Mutations in a nanobody designed against an archaeal AsnC/Lrp protein

The target is an archaeal protein containing the ligand binding domain of AsnC/Lrp transcription regulators.

Target sequence: MVNAYSLVSTEPGETSKVYKKIGELKGVKSVEAVAGPYDLIARIEVDSLEKLTRTLFANIRGISGVTNTTTLIVIEIK

Starting nanobody, numbered sequentially along the chain: QVQLQESGGGLVQAGGSLRLSCAASGSTSSINYMGWYRQAPGKQRELVAVIRGGVTDYADSVKGRFTISRDNAKNTVYLQMDSLRPEDTAVYYCNAVIFGPPDKNYWGQGTQVTVSS

This is the structural model for those sequences.
């Protein structure tokens, strides 16, 4: 399993719509609306590099109202 | 600030092979992912293959037939396409991603692959 976070910026007035659409995507385990430099945080959990790439860089970024994303890949600390 | 230049497309008979190349220039040490997408007429662009840090993966439709690889000394990514089928006919695009903030996507101009029956 590969875990990642997508920090999502939305157009003004679009956050609720984008929130709902992100929550419907396969591979997205949760989405939260936040205050700060980003509007939403999506947690992604998938079982392949292909699914991770498709979820992050095609599906989320393809939602109308998303202006930018910033990707964080979860790593293991020893 | 990444530039991508594809080459190697062309016309090939079904069952044949082609090797696509994508030369990357600019801030290439910052690239997190590279990959190949394709777009057939009237269809959406789809991910074909991806490489990150030596780990590779593929769309189900091409597994076992296509191989992505990287030559770090040349900053070049390859797509070896074997056992080609007419449904592989598409424009193939090289892609590079640099993680943010914000994430950046870079695309090549595309190279046509046509597989005749």
């Amino acid at each position: 399993m590969v875990n990642a976070y997508s920090l999502v910026s939305t157009e003004p007035g679009e956050t609720s719509k984008v929130y709902k659409k992100i929550g419907e995507l396969k591979g997205v385990k949760s989405v939260e609306a936040v205050a700060g430099p980003y509007d939403l945080i999506a947690r992604i959990e998938v079982d392949s590099l292909e699914k991770l790439t498709r979820t992050l860089f095609a599906n989320i970024r393809g939602i109308s109202g998303v202006t930018n994303t910033t990707t964080l890949i979860v790593i293991e600390i020893k | 600030q990444v530039q991508l230049q594809e080459s190697g497309g062309g016309l090939v008979q079904a069952g044949g092979s082609l090797r696509l190349s994508c030369a990357a220039s600019g801030s290439t040490s910052s690239i997190n992912y590279m990959g190949w997408y394709r777009q057939a007429p009237g269809k959406q662009r789809e991910l074909v293959a991806v490489i990150r840090g030596g780990v590779t993966d593929y769309a189900d439709s091409v597994k076992g037939r296509f191989t992505i690889s990287r030559d770090n000394a040349k900053n070049t990514v390859y797509l070896q396409m074997d056992s080609l089928r007419p449904e592989d006919t598409a424009v193939y695009y090289c892609n590079a991603v640099i993680f943010g903030p914000p994430d950046k996507n870079y695309w090549g101009q595309g190279t046509q692959v046509t597989v005749s029956s």

All structures and binding outcomes here are computational predictions, and none has been measured.

The first design, p.Tyr58Pro + p.Val97Phe + p.Phe99Val, ranks far lower than the starting nanobody, which serves as the reference. In the reference, CDR3 residues Val97 and Phe99 both rest on target Phe57, Phe99 also meets target Thr71 and Ile73, and Tyr58 in CDR2 grazes target Glu50. The mutant cannot be placed reliably. Redistributed bulk in CDR3 or backbone strain from proline could be responsible.

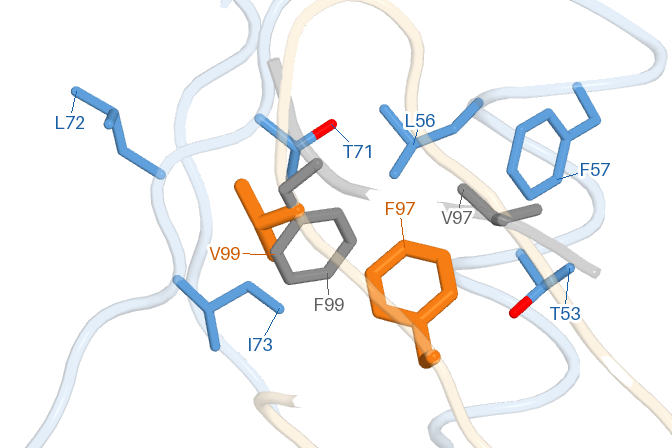
Mutations p.Phe99Val and p.Val97Phe near target Phe57, Thr71 and Ile73, with old side chains gray, new ones orange and target residues blue. Here and below, any dashes link polar atoms that lie close in one sampled model; the discussion ignores those that don't recur across predictions.

With p.Arg52Tyr + p.Val55Arg, predicted affinity is essentially unchanged, and the reference stays. Both original CDR2 residues touch target Leu49. Tyr52 keeps that contact and adds target Ile73, whereas Arg55 finds no stable partner. The nanobody shifts, gaining contacts through Phe99 and Asp103 while losing some through Tyr33, Leu47 and Val50, so the effects may cancel.

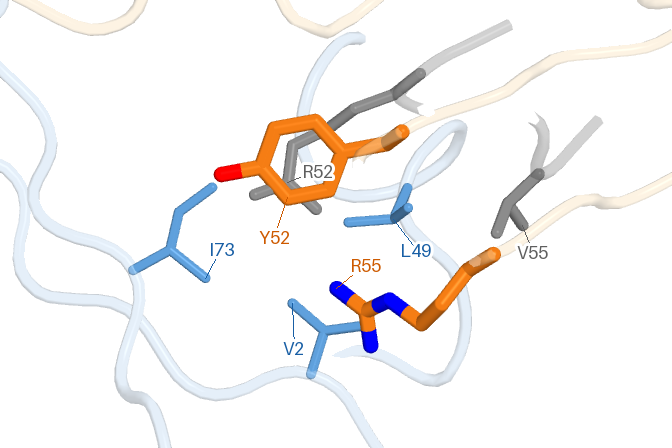
Mutations p.Arg52Tyr and p.Val55Arg beside target Val2, Leu49 and Ile73.

The combination p.Val50Arg + p.Pro102Tyr + p.Asp103Asn ranks far lower. Binder Val50 normally lies against target Leu49 and Thr53, and Pro102 against target Asn68, while Asp103 hydrogen bonds to target Thr69 and Thr71. No dependable complex emerges for the mutant. A long, charged arginine plausibly fits poorly beside the target leucine, but the CDR3 mutations could matter as much.

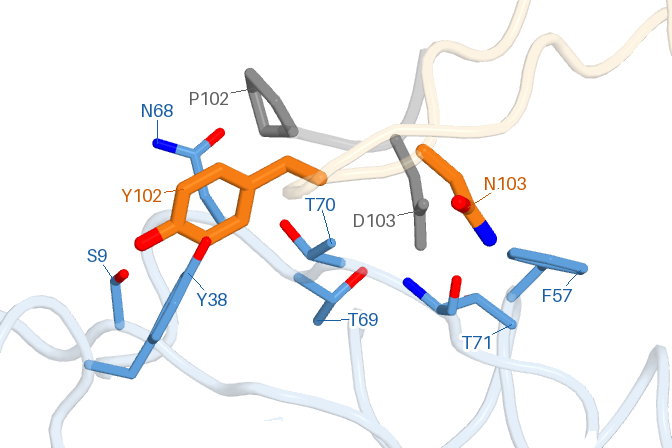
Mutations p.Asp103Asn and p.Pro102Tyr, overlaid on the reference pose along target Asn68 to Thr71.

On its own, p.Asp103Tyr gives much lower predicted affinity. Binder Asp103 pairs its backbone with that of target Thr69, in a strand, and also hydrogen bonds to target Thr69 and Thr71, including the latter's backbone. A small carboxylate is well suited to accepting bonds from hydroxyl and amide groups. A bulky ring probably cannot reproduce this arrangement, although the mutant's position is too uncertain to inspect.

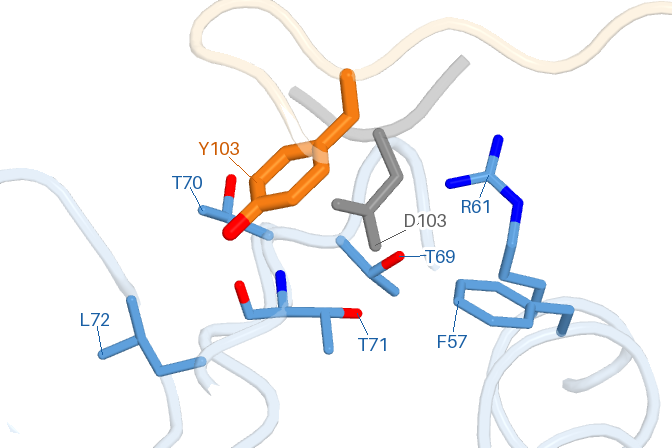
Mutation p.Asp103Tyr on the reference pose, with target Phe57, Arg61, Thr69 and Thr71.

The design carrying p.Pro102His ranks far below the reference. Binder Pro102 touches target Asn68, and with histidine the binding mode is unresolved. Because proline restricts the backbone, it may hold CDR3 in the shape that presents neighboring Asp103 to the target strand.

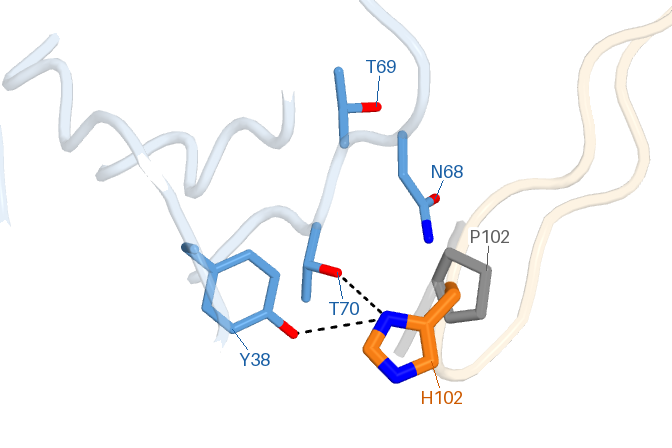
Mutation p.Pro102His near target Tyr38, Asn68, Thr69 and Thr70.

For p.Val55Lys + p.Pro102Leu, predicted affinity is much lower. The original valine and proline contact target Leu49 and Asn68, respectively, and their replacements yield no trustworthy pose. This fits a need for proline's rigidity at binder position 102, though the lysine may contribute.

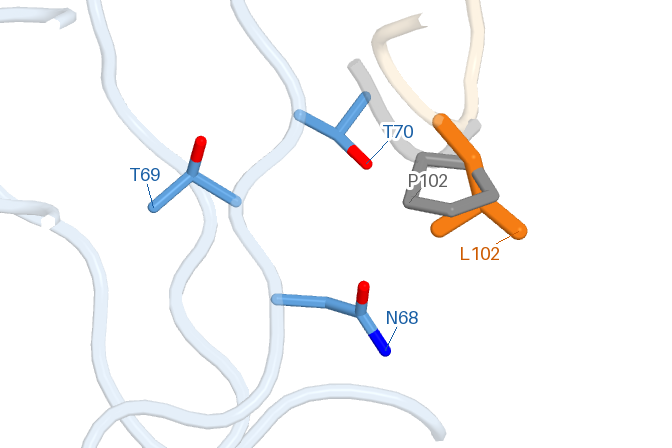
Mutation p.Pro102Leu, superimposed on the reference pose beside target Asn68 to Thr70.

Introducing p.Tyr33Pro + p.Gly100Arg lowers the ranking sharply. Tyr33 in CDR1 spans the target's helical residues Leu49, Thr53 and Phe57, while Gly100 in CDR3 only brushes target Thr70. The mutant has no well-defined placement. Loss of the aromatic surface and loss of glycine's backbone freedom are both possible causes.

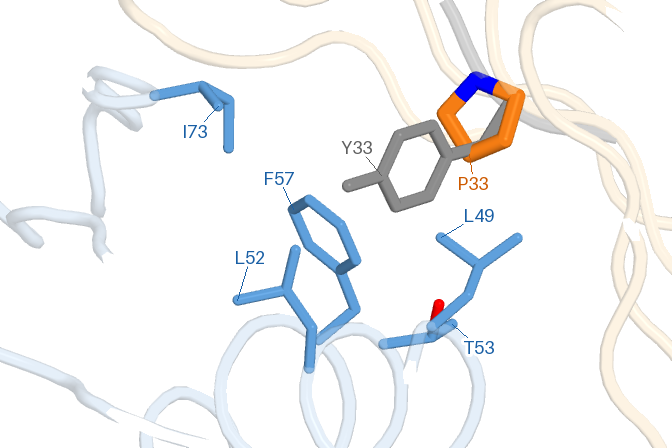
Mutation p.Tyr33Pro on the reference pose, facing target Leu49, Thr53 and Phe57.

Predicted affinity is far lower with p.Asp57Thr. Asp57 in CDR2 sits against target Leu49 and Glu50 and hydrogen bonds to their backbone. These residues appear to begin a helix, where exposed amide groups favor a negatively charged acceptor. Threonine, which gives no reliable pose, probably lacks the charge and geometry to cap that end.

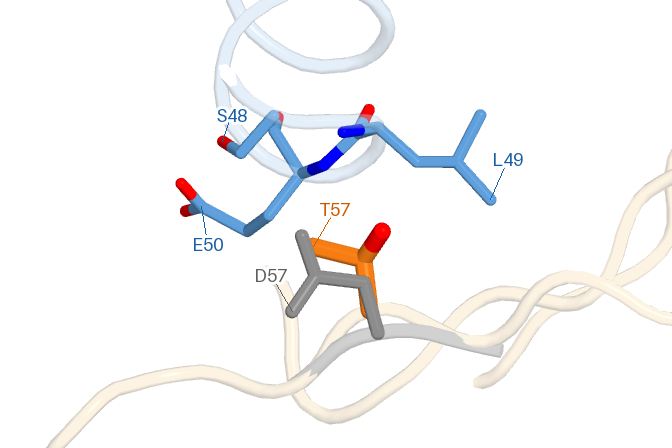
Mutation p.Asp57Thr, overlaid on the reference pose at target Ser48, Leu49 and Glu50.

The design p.Tyr33Gln + p.Asp103Leu + p.Asn105Tyr ranks much lower. It removes both the binder ring lying on the target helix and the carboxylate bonded to the target strand, and enlarges a CDR3 residue that only skims target Phe57 and Arg61. The new contacts cannot be read with confidence. Losing Asp103 is a likely contributor, given the earlier single mutation there.

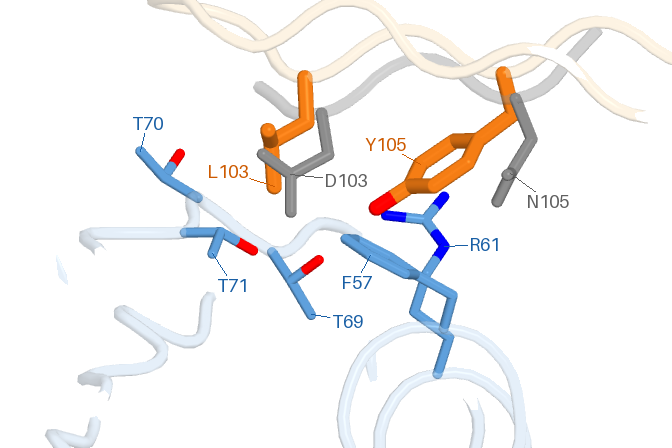
Mutations p.Asp103Leu and p.Asn105Tyr on the reference pose, near target Phe57, Arg61 and Thr69 to Thr71.

With p.Arg52Lys + p.Asp57Glu + p.Asn105Asp, predicted affinity is far lower. Binder Lys52 still touches target Leu49, and Asp105 settles against target Phe57. Binder Glu57 contacts target Ser48 and keeps the hydrogen bond to the Leu49 backbone, but loses the one to Glu50. Meanwhile, binder Tyr33 exchanges its contact with target Phe57 for a hydrogen bond to target Thr53. The longer glutamate may cap the helix poorly despite its conserved charge, although its effect is not isolated.

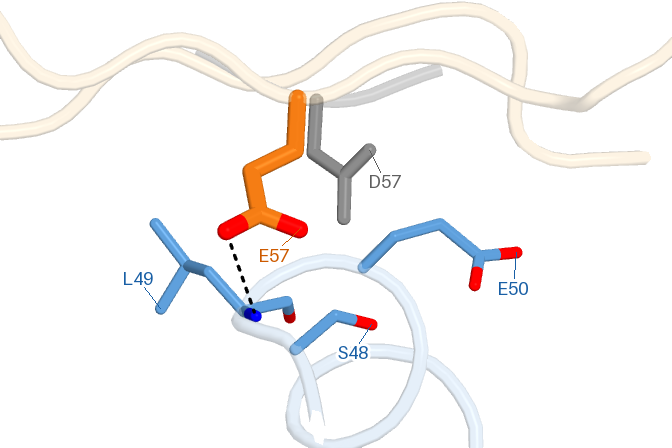
Mutation p.Asp57Glu beside target Ser48, Leu49 and Glu50.

The single mutation p.Asp57Leu ranks far lower. Leucine is branched like aspartate, but its side chain cannot accept hydrogen bonds from the backbone of target Leu49 and Glu50, and no convincing complex is found. Together with the threonine and glutamate designs, this suggests that the site needs both a carboxylate and a short reach.

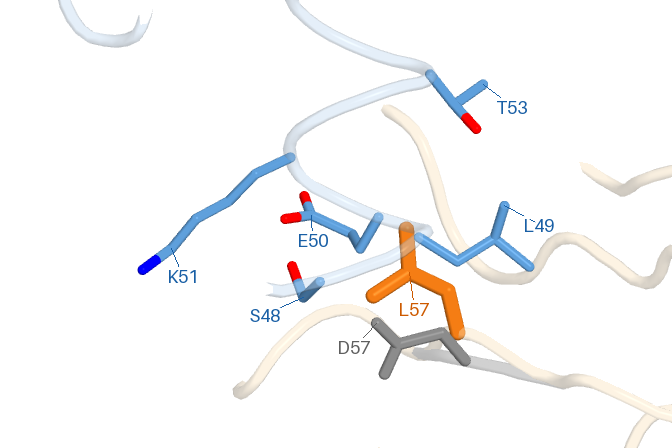
Mutation p.Asp57Leu, superimposed on the reference pose near target Ser48 to Lys51.

For p.Arg52Tyr + p.Tyr58Thr, predicted affinity is higher, and this design becomes the reference. Binder Tyr52 reaches target Ile73 as well as Leu49, and its ring may suit these nonpolar residues better than arginine does. Binder Thr58, like the tyrosine it replaces, has only marginal contact with target Glu50, while Tyr33 gains a hydrogen bond to target Thr53. Tyr52 brought no net gain when paired with Arg55, so it cannot take sole credit.

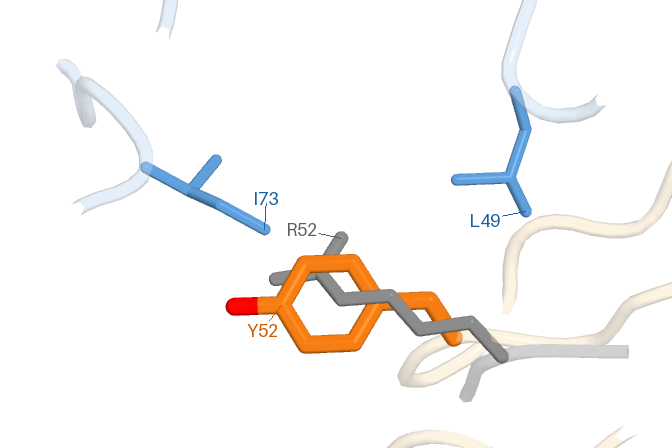
Mutation p.Arg52Tyr with target Leu49 and Ile73.

Adding p.Val55Arg + p.Val97Ile + p.Asn105Glu gives a design that ranks higher, and all three are carried forward. Binder Glu105 forms a salt bridge with target Arg61, which the asparagine scarcely reached. Ile97 retains the contact with target Phe57 using a slightly larger nonpolar side chain, and Arg55 remains peripheral, grazing target Val2 and Leu49. The new charge pair is a plausible source of the gain, but the mutations are not separated.

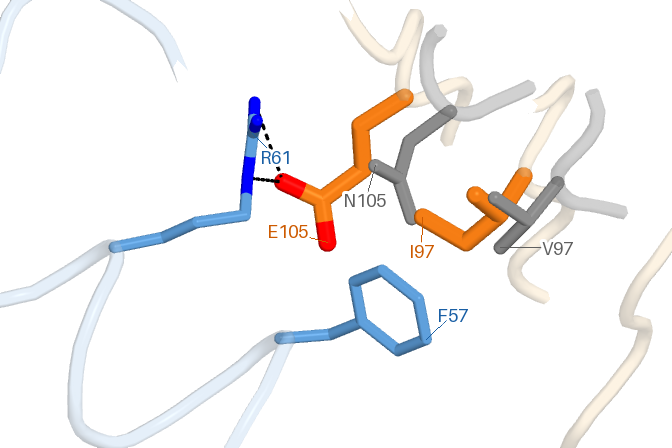
Mutations p.Asn105Glu and p.Val97Ile next to target Phe57 and Arg61.

Predicted affinity is higher with p.Phe99Leu, which joins the reference. Binder Leu99 stays against target Phe57 and Thr71 but gives up Ile73, and binder Tyr33 no longer packs against target Thr53. Leucine may fit the space more comfortably, but the contacts alone do not explain the improvement.

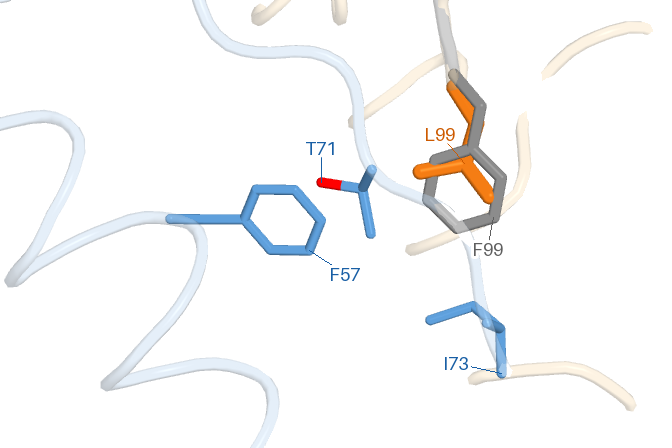
Mutation p.Phe99Leu among target Phe57, Thr71 and Ile73.

The pair p.Ile97Thr + p.Glu105Asp ranks lower and is not kept. Binder Thr97 still meets target Phe57, but brings a polar hydroxyl to an aromatic surface. The shorter Asp105 hardly reaches target Arg61, and the salt bridge disappears. Either change could outweigh the restored packing of binder Tyr33 against target Thr53.

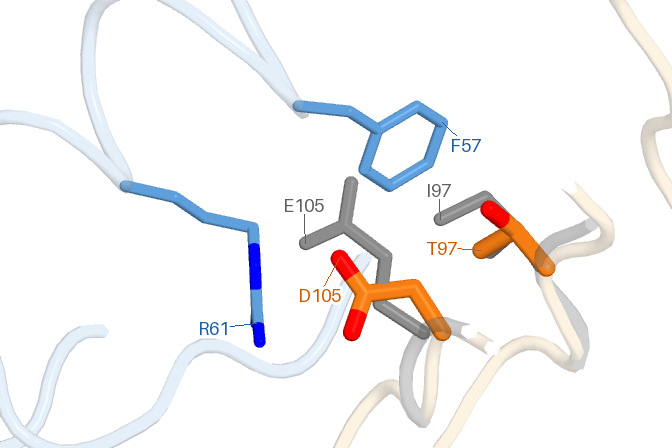
Mutations p.Glu105Asp and p.Ile97Thr beside target Phe57 and Arg61.

With p.Val50Ile + p.Tyr52Met + p.Thr58Lys, predicted affinity is much lower, leaving the reference unchanged. Each new residue keeps its predecessor's partners: Ile50 meets target Leu49 and Thr53, Met52 meets target Leu49, and Lys58 brushes target Glu50. Binder framework residue Leu47 loses contact with target Arg54, but so small a difference does not readily account for the large drop.

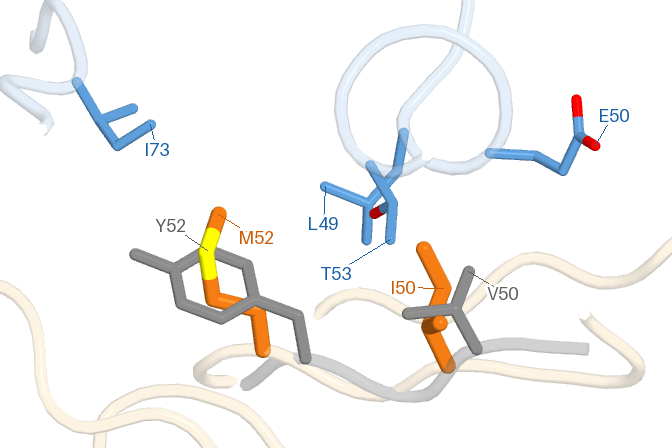
Mutations p.Val50Ile and p.Tyr52Met near target Leu49, Glu50, Thr53 and Ile73.

The best design overall carries p.Arg52Tyr + p.Val55Arg + p.Tyr58Thr + p.Val97Ile + p.Phe99Leu + p.Asn105Glu. It ranks far higher than the starting nanobody, and its interface is predicted with confidence.

Final sequence: QVQLQESGGGLVQAGGSLRLSCAASGSTSSINYMGWYRQAPGKQRELVAVIYGGRTDTADSVKGRFTISRDNAKNTVYLQMDSLRPEDTAVYYCNAIILGPPDKEYWGQGTQVTVSS

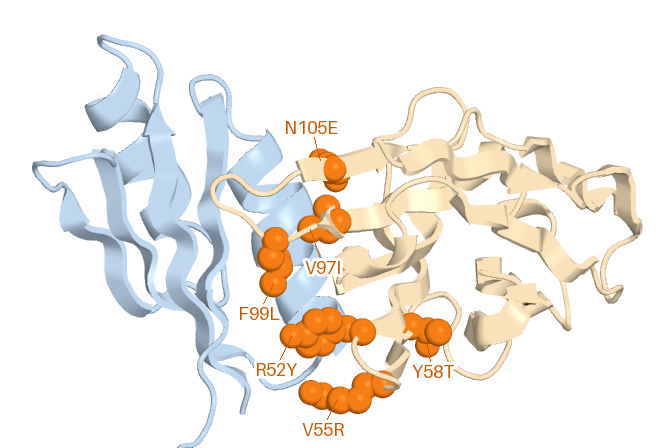
The final complex, with the target pale blue, the nanobody pale orange and side chains that differ from the start as orange spheres.

The predictions favor a binder anchored by Asp57, bonded to the backbone of target Leu49 and Glu50, and by Asp103, bonded to target Thr69 and Thr71. Binder Pro101 and Pro102 lie along that same target strand. The preferred design covers target Phe57 with Tyr33, Ile97 and Leu99, with leucine outranking phenylalanine at 99, and sets the largely nonpolar Leu47, Val50 and Tyr52 against the target helix from Leu49 to Arg54. At binder position 105, it has a glutamate long enough to pair with target Arg61.

The predictions argue most directly against replacing binder Asp57, Pro102 or Asp103, where single mutations are very costly. With less certainty, since these changes come only in combinations, they also disfavor removing Tyr33, enlarging Val50, placing a polar or aromatic residue at 97 and shortening Glu105.